Nanobody variants against a DUF4440 domain-containing protein

The site on this DUF4440 domain-containing protein from Geodermatophilaceae posed a problem of mixed chemistry. Its helix, strands and loops placed aromatic and aliphatic side chains beside acidic groups and small residues such as glycine, alanine and serine. A binder had to cover nonpolar surface while compensating any polar group that it cut off from water.

Target sequence: MARSDIDALNQTFEQGLEKGDADMVASVYAPDARLFPPGSDVVEGSAIRDFWQGAIDSGMGGGLETESLEEHGDIAVEQGRYVLRAAGDVVERGKYVVVHRQQPDGTWRFGLDIWNSSDPSASPA

Starting nanobody (VHH) sequence: QLQLQESGPGLVKPSETLSLTCTVSGGSISDPRDLWGWIRQPPGKGLEWIGHIFFTGSIHYNPSLENRVTISVDTSKNQFSLKLSSVTAADTAVYYCARGRIWQFDKEHRGQGTLVTVSS

Folding the sequences together gives this model.
């Protein structure tokens, strides 16, 4: 049950980036969600939309691939891999962990979202 | 301190090629964590990205412009450039060169910008 909902969230995230729609991207996140991006402090609240708008404004898109999912009541822990694309070309490959939170209405949302590059040359100094 | 400076003609005739150079000082264009690119803002409109170049020469263009745009790099001069062919009045804009970094897209460092007018 959670797996199909989480697959749909990941598809919504990808489609939001592809269409340049930061509101669609932000919609997959719970109201109290936090991002942990490389090279930046924690991102939360309305700053989440602005973060992804910045990526869209830079011509970035991407794809997600779930590798494992562990469901524990109203929390699900997803580990996956991503590609970051610029104009269709892969410019970074990495991995992520998302802790999903089931909302009061039974739907699932991204709660904690952490990722970093798997490319040796892309690591921040 | 990092500085980016746009240079090139401010007036271009329709159907000709717009050509700009960005000179980078206070930093190296070869830093592998950096994106170098061009953005423009037409009068009364929002920012539009044109393309990005990694220090290795890998280049990624906005699909709406890709058949008219060329970005190139000269690491020996610490410069990168923009050529936009077959210009029309719609290409009139302030053109900026910029340094960004992956996952820090909200913290780009831009030059002061240069107005390019397409007019007879």
């Amino acid at each position: 049950m959670a797996r199909s909902d989480i697959d749909a969230l990941n598809q919504t995230f990808e489609q939001g980036l592809e269409k340049g729609d930061a509101d669609m991207v932000a919609s997959v996140y719970a109201p109290d969600a936090r991002l942990f991006p490389p090279g930046s402090d924690v991102v939360e609240g309305s700053a989440i939309r602005d973060f992804w708008q910045g990526a869209i404004d830079s011509g970035m898109g991407g794809g997600l691939e779930t590798e494992s999912l562990e469901e524990h009541g109203d929390i699900a822990v997803e580990q996956g891999r991503y590609v970051l694309r610029a104009a269709g070309d892969v410019v970074e490959r990495g991995k992520y962990v998302v802790v999903h939170r089931q909302q009061p209405d039974g739907t699932w949302r991204f709660g904690l979202d952490i990722w970093n590059s798997s490319d040796p040359s892309a690591s921040p100094a | 301190q990092l500085q980016l400076q746009e240079s090139g003609p401010g007036l271009v005739k329709p159907s000709e090629t717009l050509s700009l150079t960005c000179t980078v000082s206070g930093g190296s264009i070869s830093d592998p964590r950096d994106l170098w690119g061009w953005i423009r803002q037409p009068p009364g409109k929002g920012l539009e990205w044109i393309g990005h170049i990694f220090f290795t020469g890998s280049i990624h263009y906005n699909p709406s412009l890709e058949n008219r745009v060329t970005i190139s790099v000269d690491t020996s001069k610490n410069q990168f450039s923009l050529k936009l062919s077959s210009v029309t009045a719609a290409d009139t804009a302030v053109y900026y060169c910029a340094r960004g970094r992956i996952w820090q897209f909200d913290k780009e460092h831009r030059g002061q910008g240069t107005l390019v007018t397409v007019s007879s």

All structures and outcomes here were computed, with no binding measurements behind them. Residues are numbered sequentially along each chain, not by an antibody scheme. Each design was made from, and compared with, the best so far, called the working design.

Design 1. Swapping in R33N and W103F was predicted to leave the nanobody a far weaker binder. In CDR3, Trp103 had lain against target Pro38, Phe51, Trp52, Tyr82, Leu84, Glu92 and Trp115 and hydrogen-bonded to Glu92, whereas Arg33 in CDR1 had no stable partner. The variant could not be placed reliably on the target. The tryptophan was the likelier cause, although this pair could not separate the mutations.

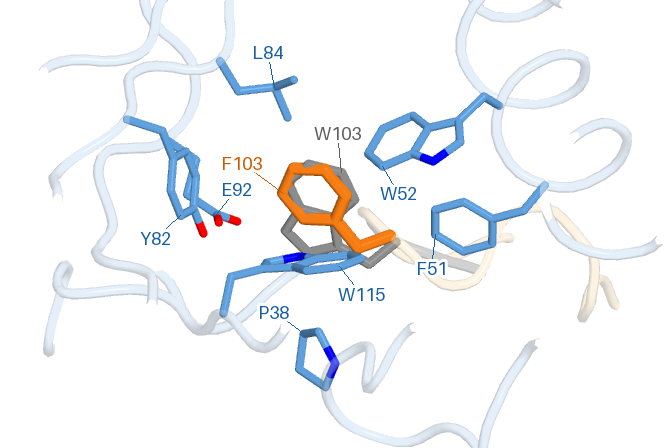
W103F, with the old side chain in gray, the new one in orange, and target residues including Phe51, Trp52, Tyr82 and Glu92 in blue. The close-ups each come from a single predicted structure, whose polar contacts are dashed; a bond that most other predictions lack is treated as absent in the text.

Design 2. If tested, I102D with F105R was expected to come out far behind the working design. In CDR3, Phe105 had covered target Gly54, Ala55, Ser58 and Met60, while Ile102 grazed target Leu84, Val91 and Glu92. No dependable binding arrangement emerged. Both mutations brought charge to largely nonpolar surface, and either could have been responsible.

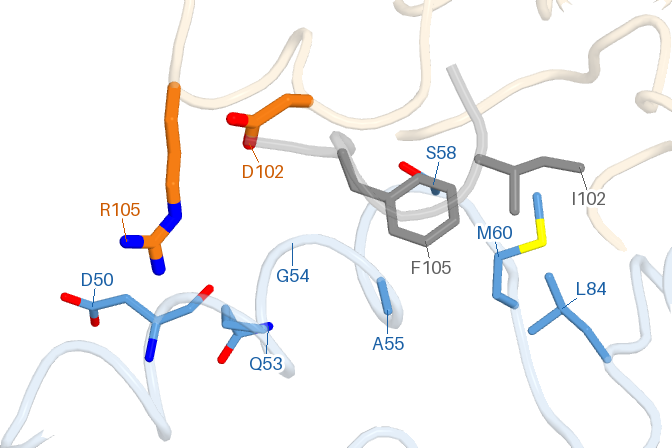
F105R and I102D laid onto the earlier pose, near target Gly54, Ala55, Ser58, Met60 and Leu84.

Design 3. W103F alone greatly weakened predicted binding, and again the complex could not be modelled with confidence. This mutation was thus enough to reproduce the outcome of design 1. Phenylalanine is aromatic, but it probably filled too little of the hydrophobic pocket, and it lacks the indole NH that can donate a hydrogen bond to target Glu92.

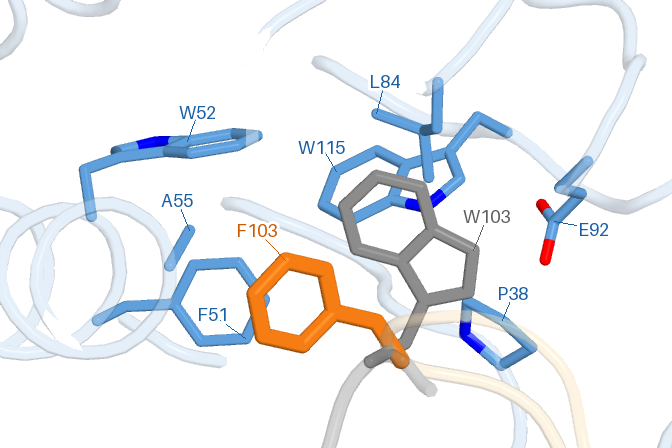
W103F among target Pro38, Phe51, Trp52, Leu84, Glu92 and Trp115.

Design 4. The P32R substitution enhanced predicted affinity and entered the working design. In CDR1, Pro32 had made no lasting contact, whereas Arg32 reached target Ala122, and the nanobody shifted. Binder Arg33 gained a hydrogen bond to target Ser117, as did binder Ser58 to target Asp89. Binder His60 traded its bond to the target Ala86 backbone for contact with Gly59, and framework Trp49 left target Ser58 and Gly59. The benefit may have come from this repositioning as much as from arginine itself.

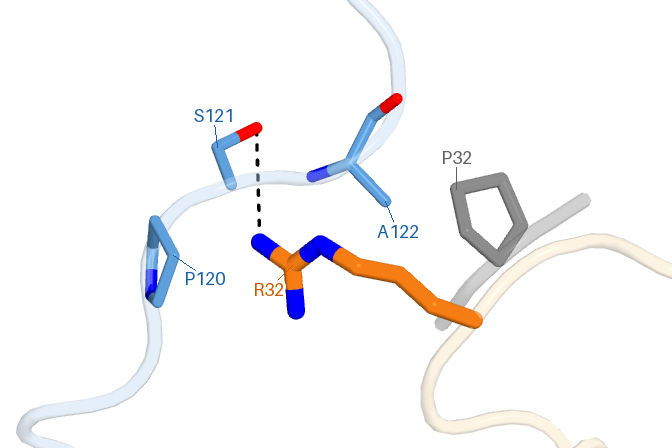
P32R beside target Pro120, Ser121 and Ala122.

Design 5. Swapping in F105E was predicted to make a much weaker binder. The ring that had rested on target Gly54, Ala55, Ser58 and Met60 was gone, and no trustworthy pose was found. A carboxylate there would presumably have shed water without finding a positive partner.

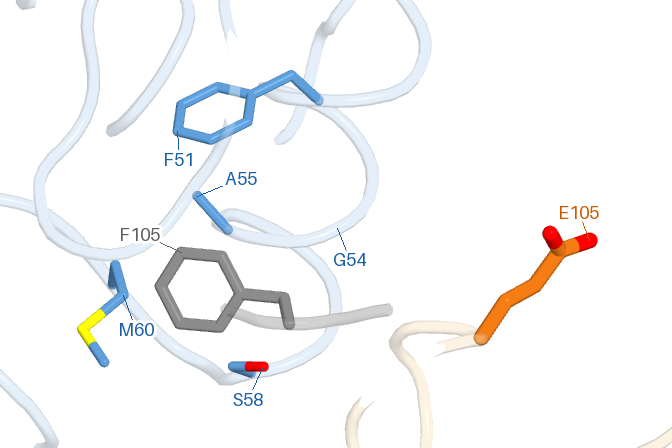
F105E laid onto the earlier pose, against target Phe51, Gly54, Ala55, Ser58 and Met60.

Design 6. I102Y was expected to fall far behind the working design if tested. Binder Ile102 had leaned on target Val91, but the tyrosine variant had no convincing placement. The larger ring may have crowded the interface next to binder Trp103.

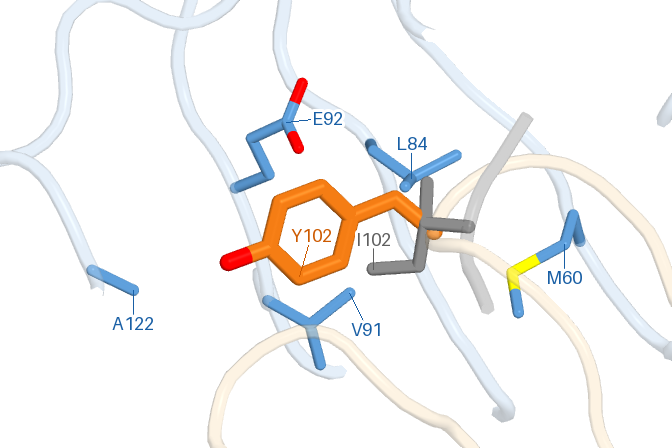
I102Y near target Met60, Leu84, Val91 and Glu92.

Design 7. R33S left modelled binding about unchanged and was not kept. Binder Arg33 had formed a salt bridge with target Glu92 and a hydrogen bond to Ser117. Serine made neither, while binder Arg32 gained contact with target Asp119. That may have compensated, or the lost interactions may have been worth little, as is common for salt bridges exposed to water.

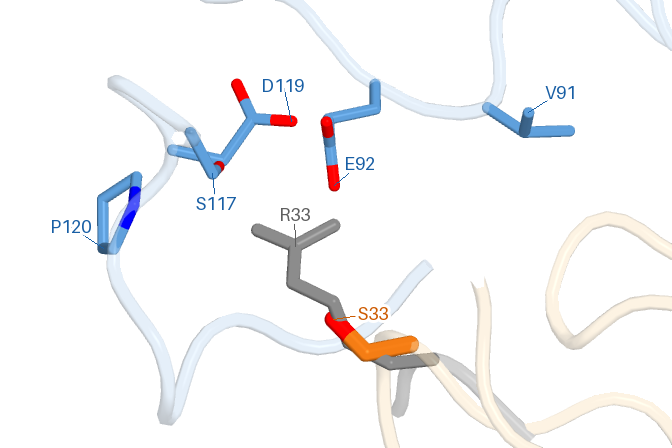
R33S near target Glu92, Ser117 and Asp119.

Design 8. The F54Y and D106N substitutions together enhanced predicted affinity, and both were carried forward. In CDR2, Tyr54 kept the contacts with target Met60 and Ala86, added Val91 and hydrogen-bonded to the target Ser58 backbone. Binder residue 106 had no stable partner in either form. Binder Arg32 gained a salt bridge with target Asp119, and binder Thr56 packed against and hydrogen-bonded to target Asp89, while binder Arg33 and Trp49 released target Ser117 and Asp57, respectively. Neither mutation could be credited alone.

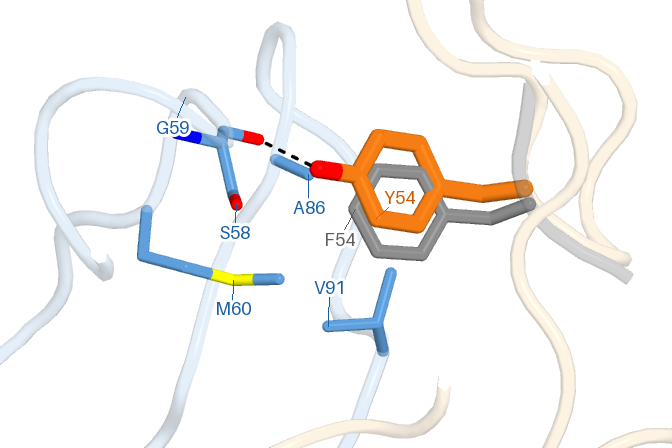
F54Y beside target Ser58, Met60, Ala86 and Val91.

Design 9. Swapping in Y54F and I59T was predicted to give a stronger binder, which became the working design. Binder Phe54 gave up the hydroxyl's bond but stayed on target Met60, Ala86 and Val91. Binder Ile59 had brushed target Ala87, and threonine made no persistent contact. Binder His52, Ser58 and His60 gained hydrogen bonds to the backbone of target Ser58, Ala86 and Asp57, respectively, while binder Thr56 lost its bond to target Asp89. CDR2 seemed to have settled more favorably, through either mutation or both.

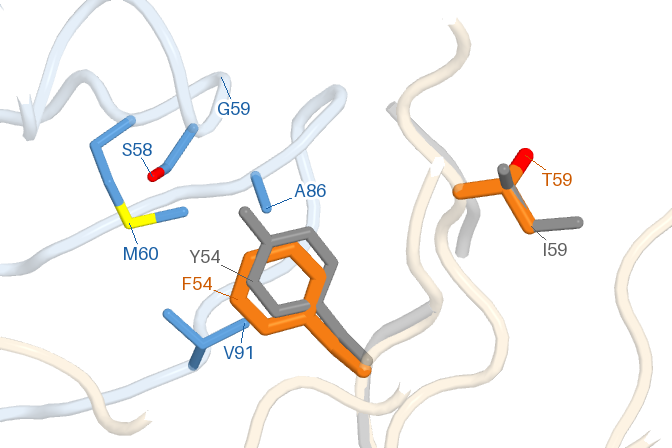
Y54F and I59T with target Ser58, Gly59, Met60, Ala86 and Val91.

Design 10. If tested, F54L was expected to trail the working design. Leucine touched target Ala86 and Asp89 but no longer Met60 or Val91. Nearby binder residues Phe55, Thr56 and Ser58 also lost interactions, although binder Leu35 reached target Met60 and binder Arg32 reached Val91. A flat ring probably spanned this patch and supported CDR2 better than a branched chain did.

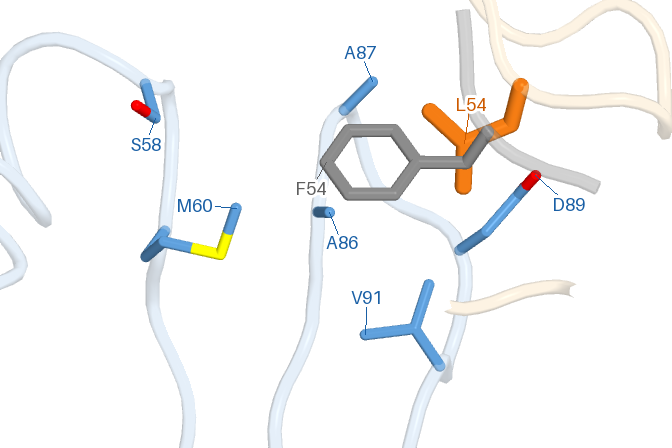
F54L among target Met60, Ala86, Asp89 and Val91.

Design 11. R33V with S58K weakened predicted binding. Binder Arg33 was by now disengaged from the target, as was its replacement. Binder Ser58 had hydrogen-bonded to target Asp89 and the Ala86 backbone. Lysine instead formed a salt bridge with Asp89 and bonded to the Ala87 backbone, and binder Thr56 regained its bond to Asp89. These attractive-looking contacts did not explain the loss, and neither mutation was isolated.

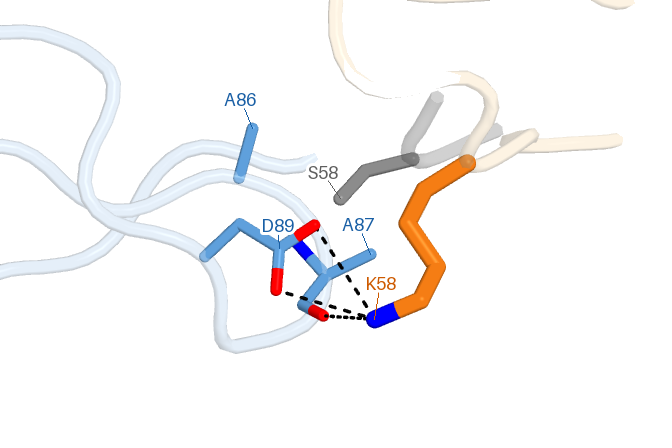
S58K beside target Ala86, Ala87 and Asp89.

Design 12. The F55L and F105L substitutions sharply reduced computed affinity. Binder Phe55 had rested on target Val91, a contact that leucine lost. Binder Leu105 merely skimmed the target helix and missed Met60. Binder Trp103 also lost packing against target Tyr82 and Glu92, though its backbone bonded to Ser40 and binder Arg33 met Glu92. Removing both rings apparently loosened the hydrophobic center of the interface, with each mutation's share unknown.

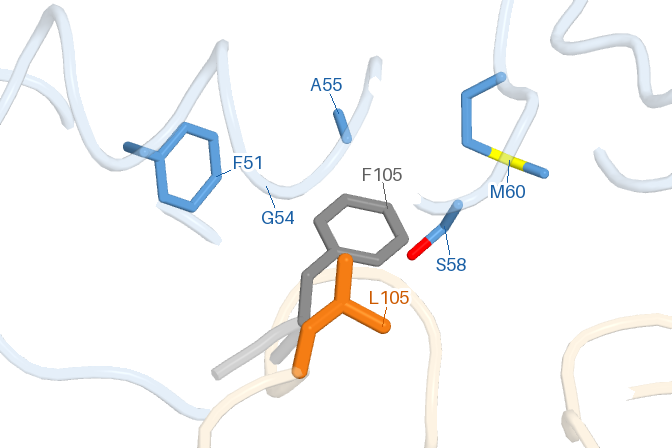
F105L against target Gly54, Ala55, Ser58 and Met60.

Design 13. Swapping in T56R was predicted to leave the nanobody a weaker binder. In CDR2, Thr56 had sat against target Asp89, whereas arginine only grazed target Val90 and formed no salt bridge. A close fit seemed to have been traded for a long, flexible chain whose charge went unused.

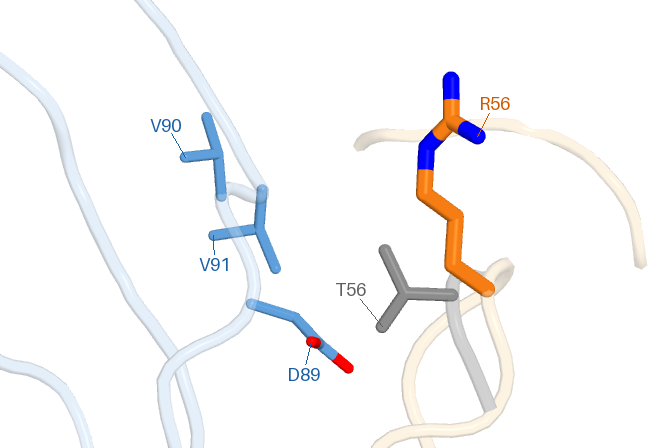
T56R near target Asp89, Val90 and Val91.

Design 14. L35Y was expected to come out ahead of the working design if tested, and it was kept. In CDR1, Leu35 had scarcely reached target Ser58, but tyrosine hydrogen-bonded to it with no other contact changing. Its length and hydroxyl probably closed a gap without disturbing its neighbors.

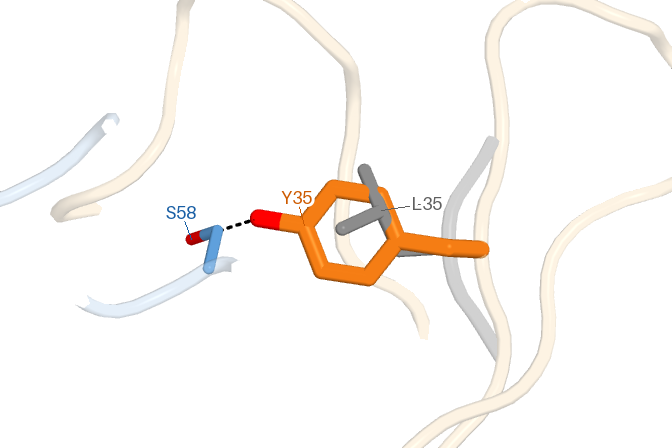
L35Y beside target Ser58.

Design 15. R32G weakened modelled binding. Glycine lost the salt bridge with target Asp119 and offered nothing in its place, and the bond from binder Tyr35 to target Ser58 also disappeared. Both the missing charge and a more flexible CDR1 may have contributed, suggesting that arginine had done more than simply replace proline.

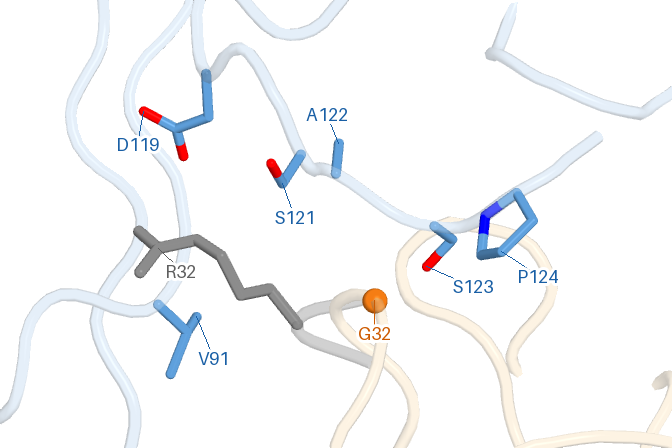
R32G near target Asp119, Ser121 and Ala122.

Design 16. The F54L and S58E substitutions greatly reduced predicted affinity. Binder Leu54 again missed target Met60, and binder Glu58 put a negative charge beside target Asp89, where serine had made a hydrogen bond. Binder Thr56 and His60 lost contacts too. F54L alone had cost less in a slightly earlier working design, so repulsion plausibly added to the damage.

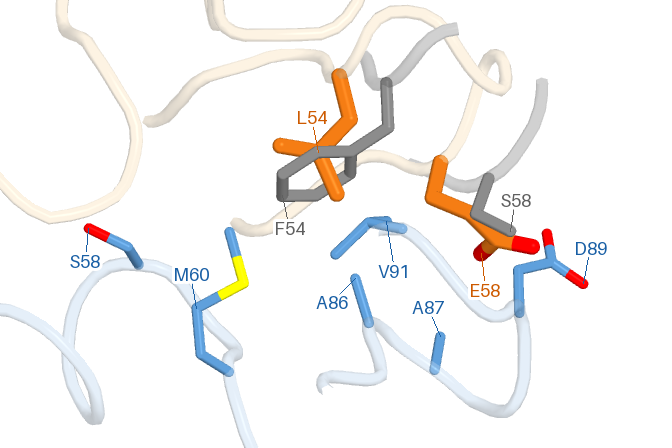
F54L and S58E with target Met60, Ala86, Asp89 and Val91.

Design 17. Swapping in F105Y was predicted to give an about equally good binder, so phenylalanine stayed. Tyrosine covered the same target residues, Gly54, Ala55, Ser58 and Met60. Binder Tyr35 and Ile102 picked up target Met60 and Leu84, respectively, while binder Phe54 lost Val91. The ring appeared to be what mattered, with the hydroxyl tolerated.

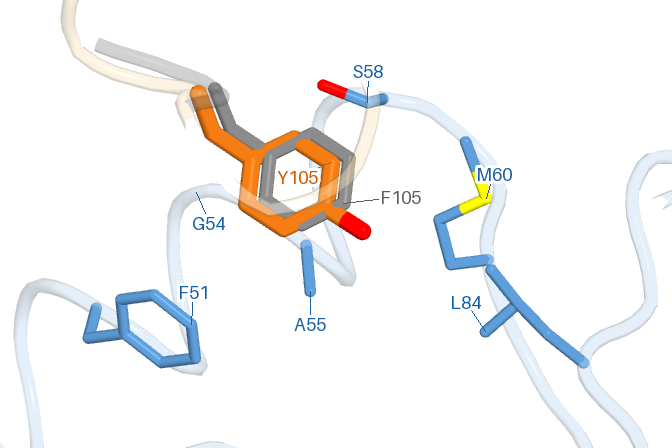
F105Y against target Gly54, Ala55, Ser58, Met60 and Leu84.

Design 18. If tested, H52Q with S58H was expected to land far behind the working design. Binder Gln52 kept histidine's hydrogen bond to the target Ser58 backbone but lost its packing. Binder His58 touched target Ala86, Ala87 and Asp89, bonding to the Ala86 backbone where serine had bonded to Asp89. Binder Thr56 left Asp89, and binder His60 lost its bonds to the backbone of target Asp57 and Gly59. Either mutation may have unsettled CDR2.

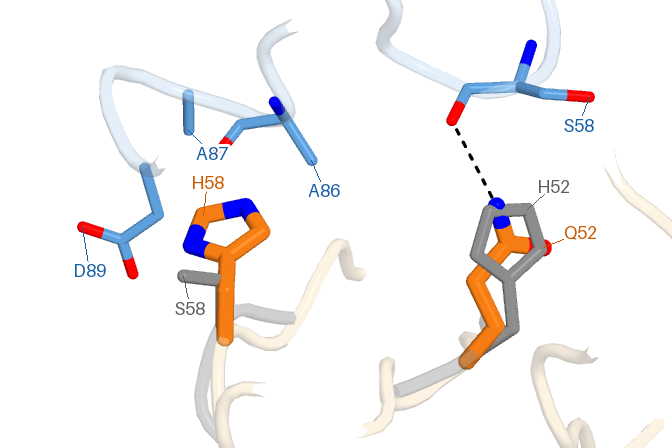
S58H and H52Q with target Ser58, Ala86, Ala87 and Asp89.

The best overall was design 14, which carried P32R, L35Y, I59T and D106N. It was predicted to bind far better than the start, with a confidently modelled interface.

Final sequence: QLQLQESGPGLVKPSETLSLTCTVSGGSISDRRDYWGWIRQPPGKGLEWIGHIFFTGSTHYNPSLENRVTISVDTSKNQFSLKLSSVTAADTAVYYCARGRIWQFNKEHRGQGTLVTVSS

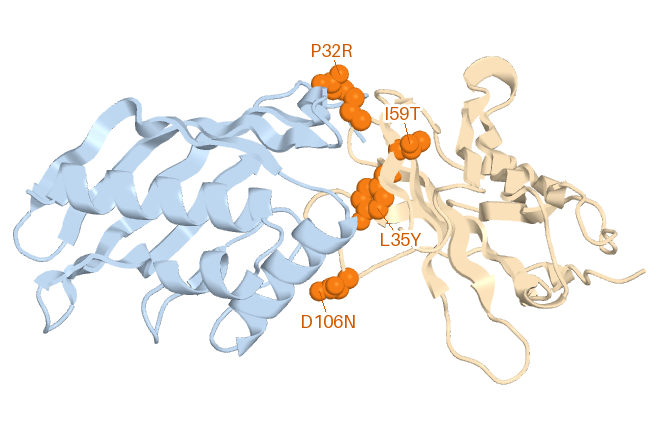
The whole final complex, with the target in pale blue, the binder in pale orange and the side chains that differ from the start as orange spheres.

For this target, the predictions favored an aromatic center. Binder position 103 needed tryptophan, which filled the hydrophobic pocket and bonded to target Glu92. Position 105 suited phenylalanine or tyrosine against the target helix, and position 54 suited an aromatic ring across target Met60, Ala86 and Val91. Binder Ile102 and Phe55 completed the packing on Val91.

Around that center, the predictions favored polar groups of suitable reach: binder Arg32 at target Asp119, binder Tyr35 at target Ser58, the short binder Thr56 and Ser58 at target Asp89, and binder His52 and His60 along the target backbone. They disfavored smaller side chains in place of the central rings, charge at binder position 105, tyrosine at 102, and long or acidic side chains facing target Asp89, although binder position 58 was only varied alongside other mutations. A salt bridge alone was a poor guide to predicted affinity, and the favored designs added polar contacts while keeping the aromatic packing intact.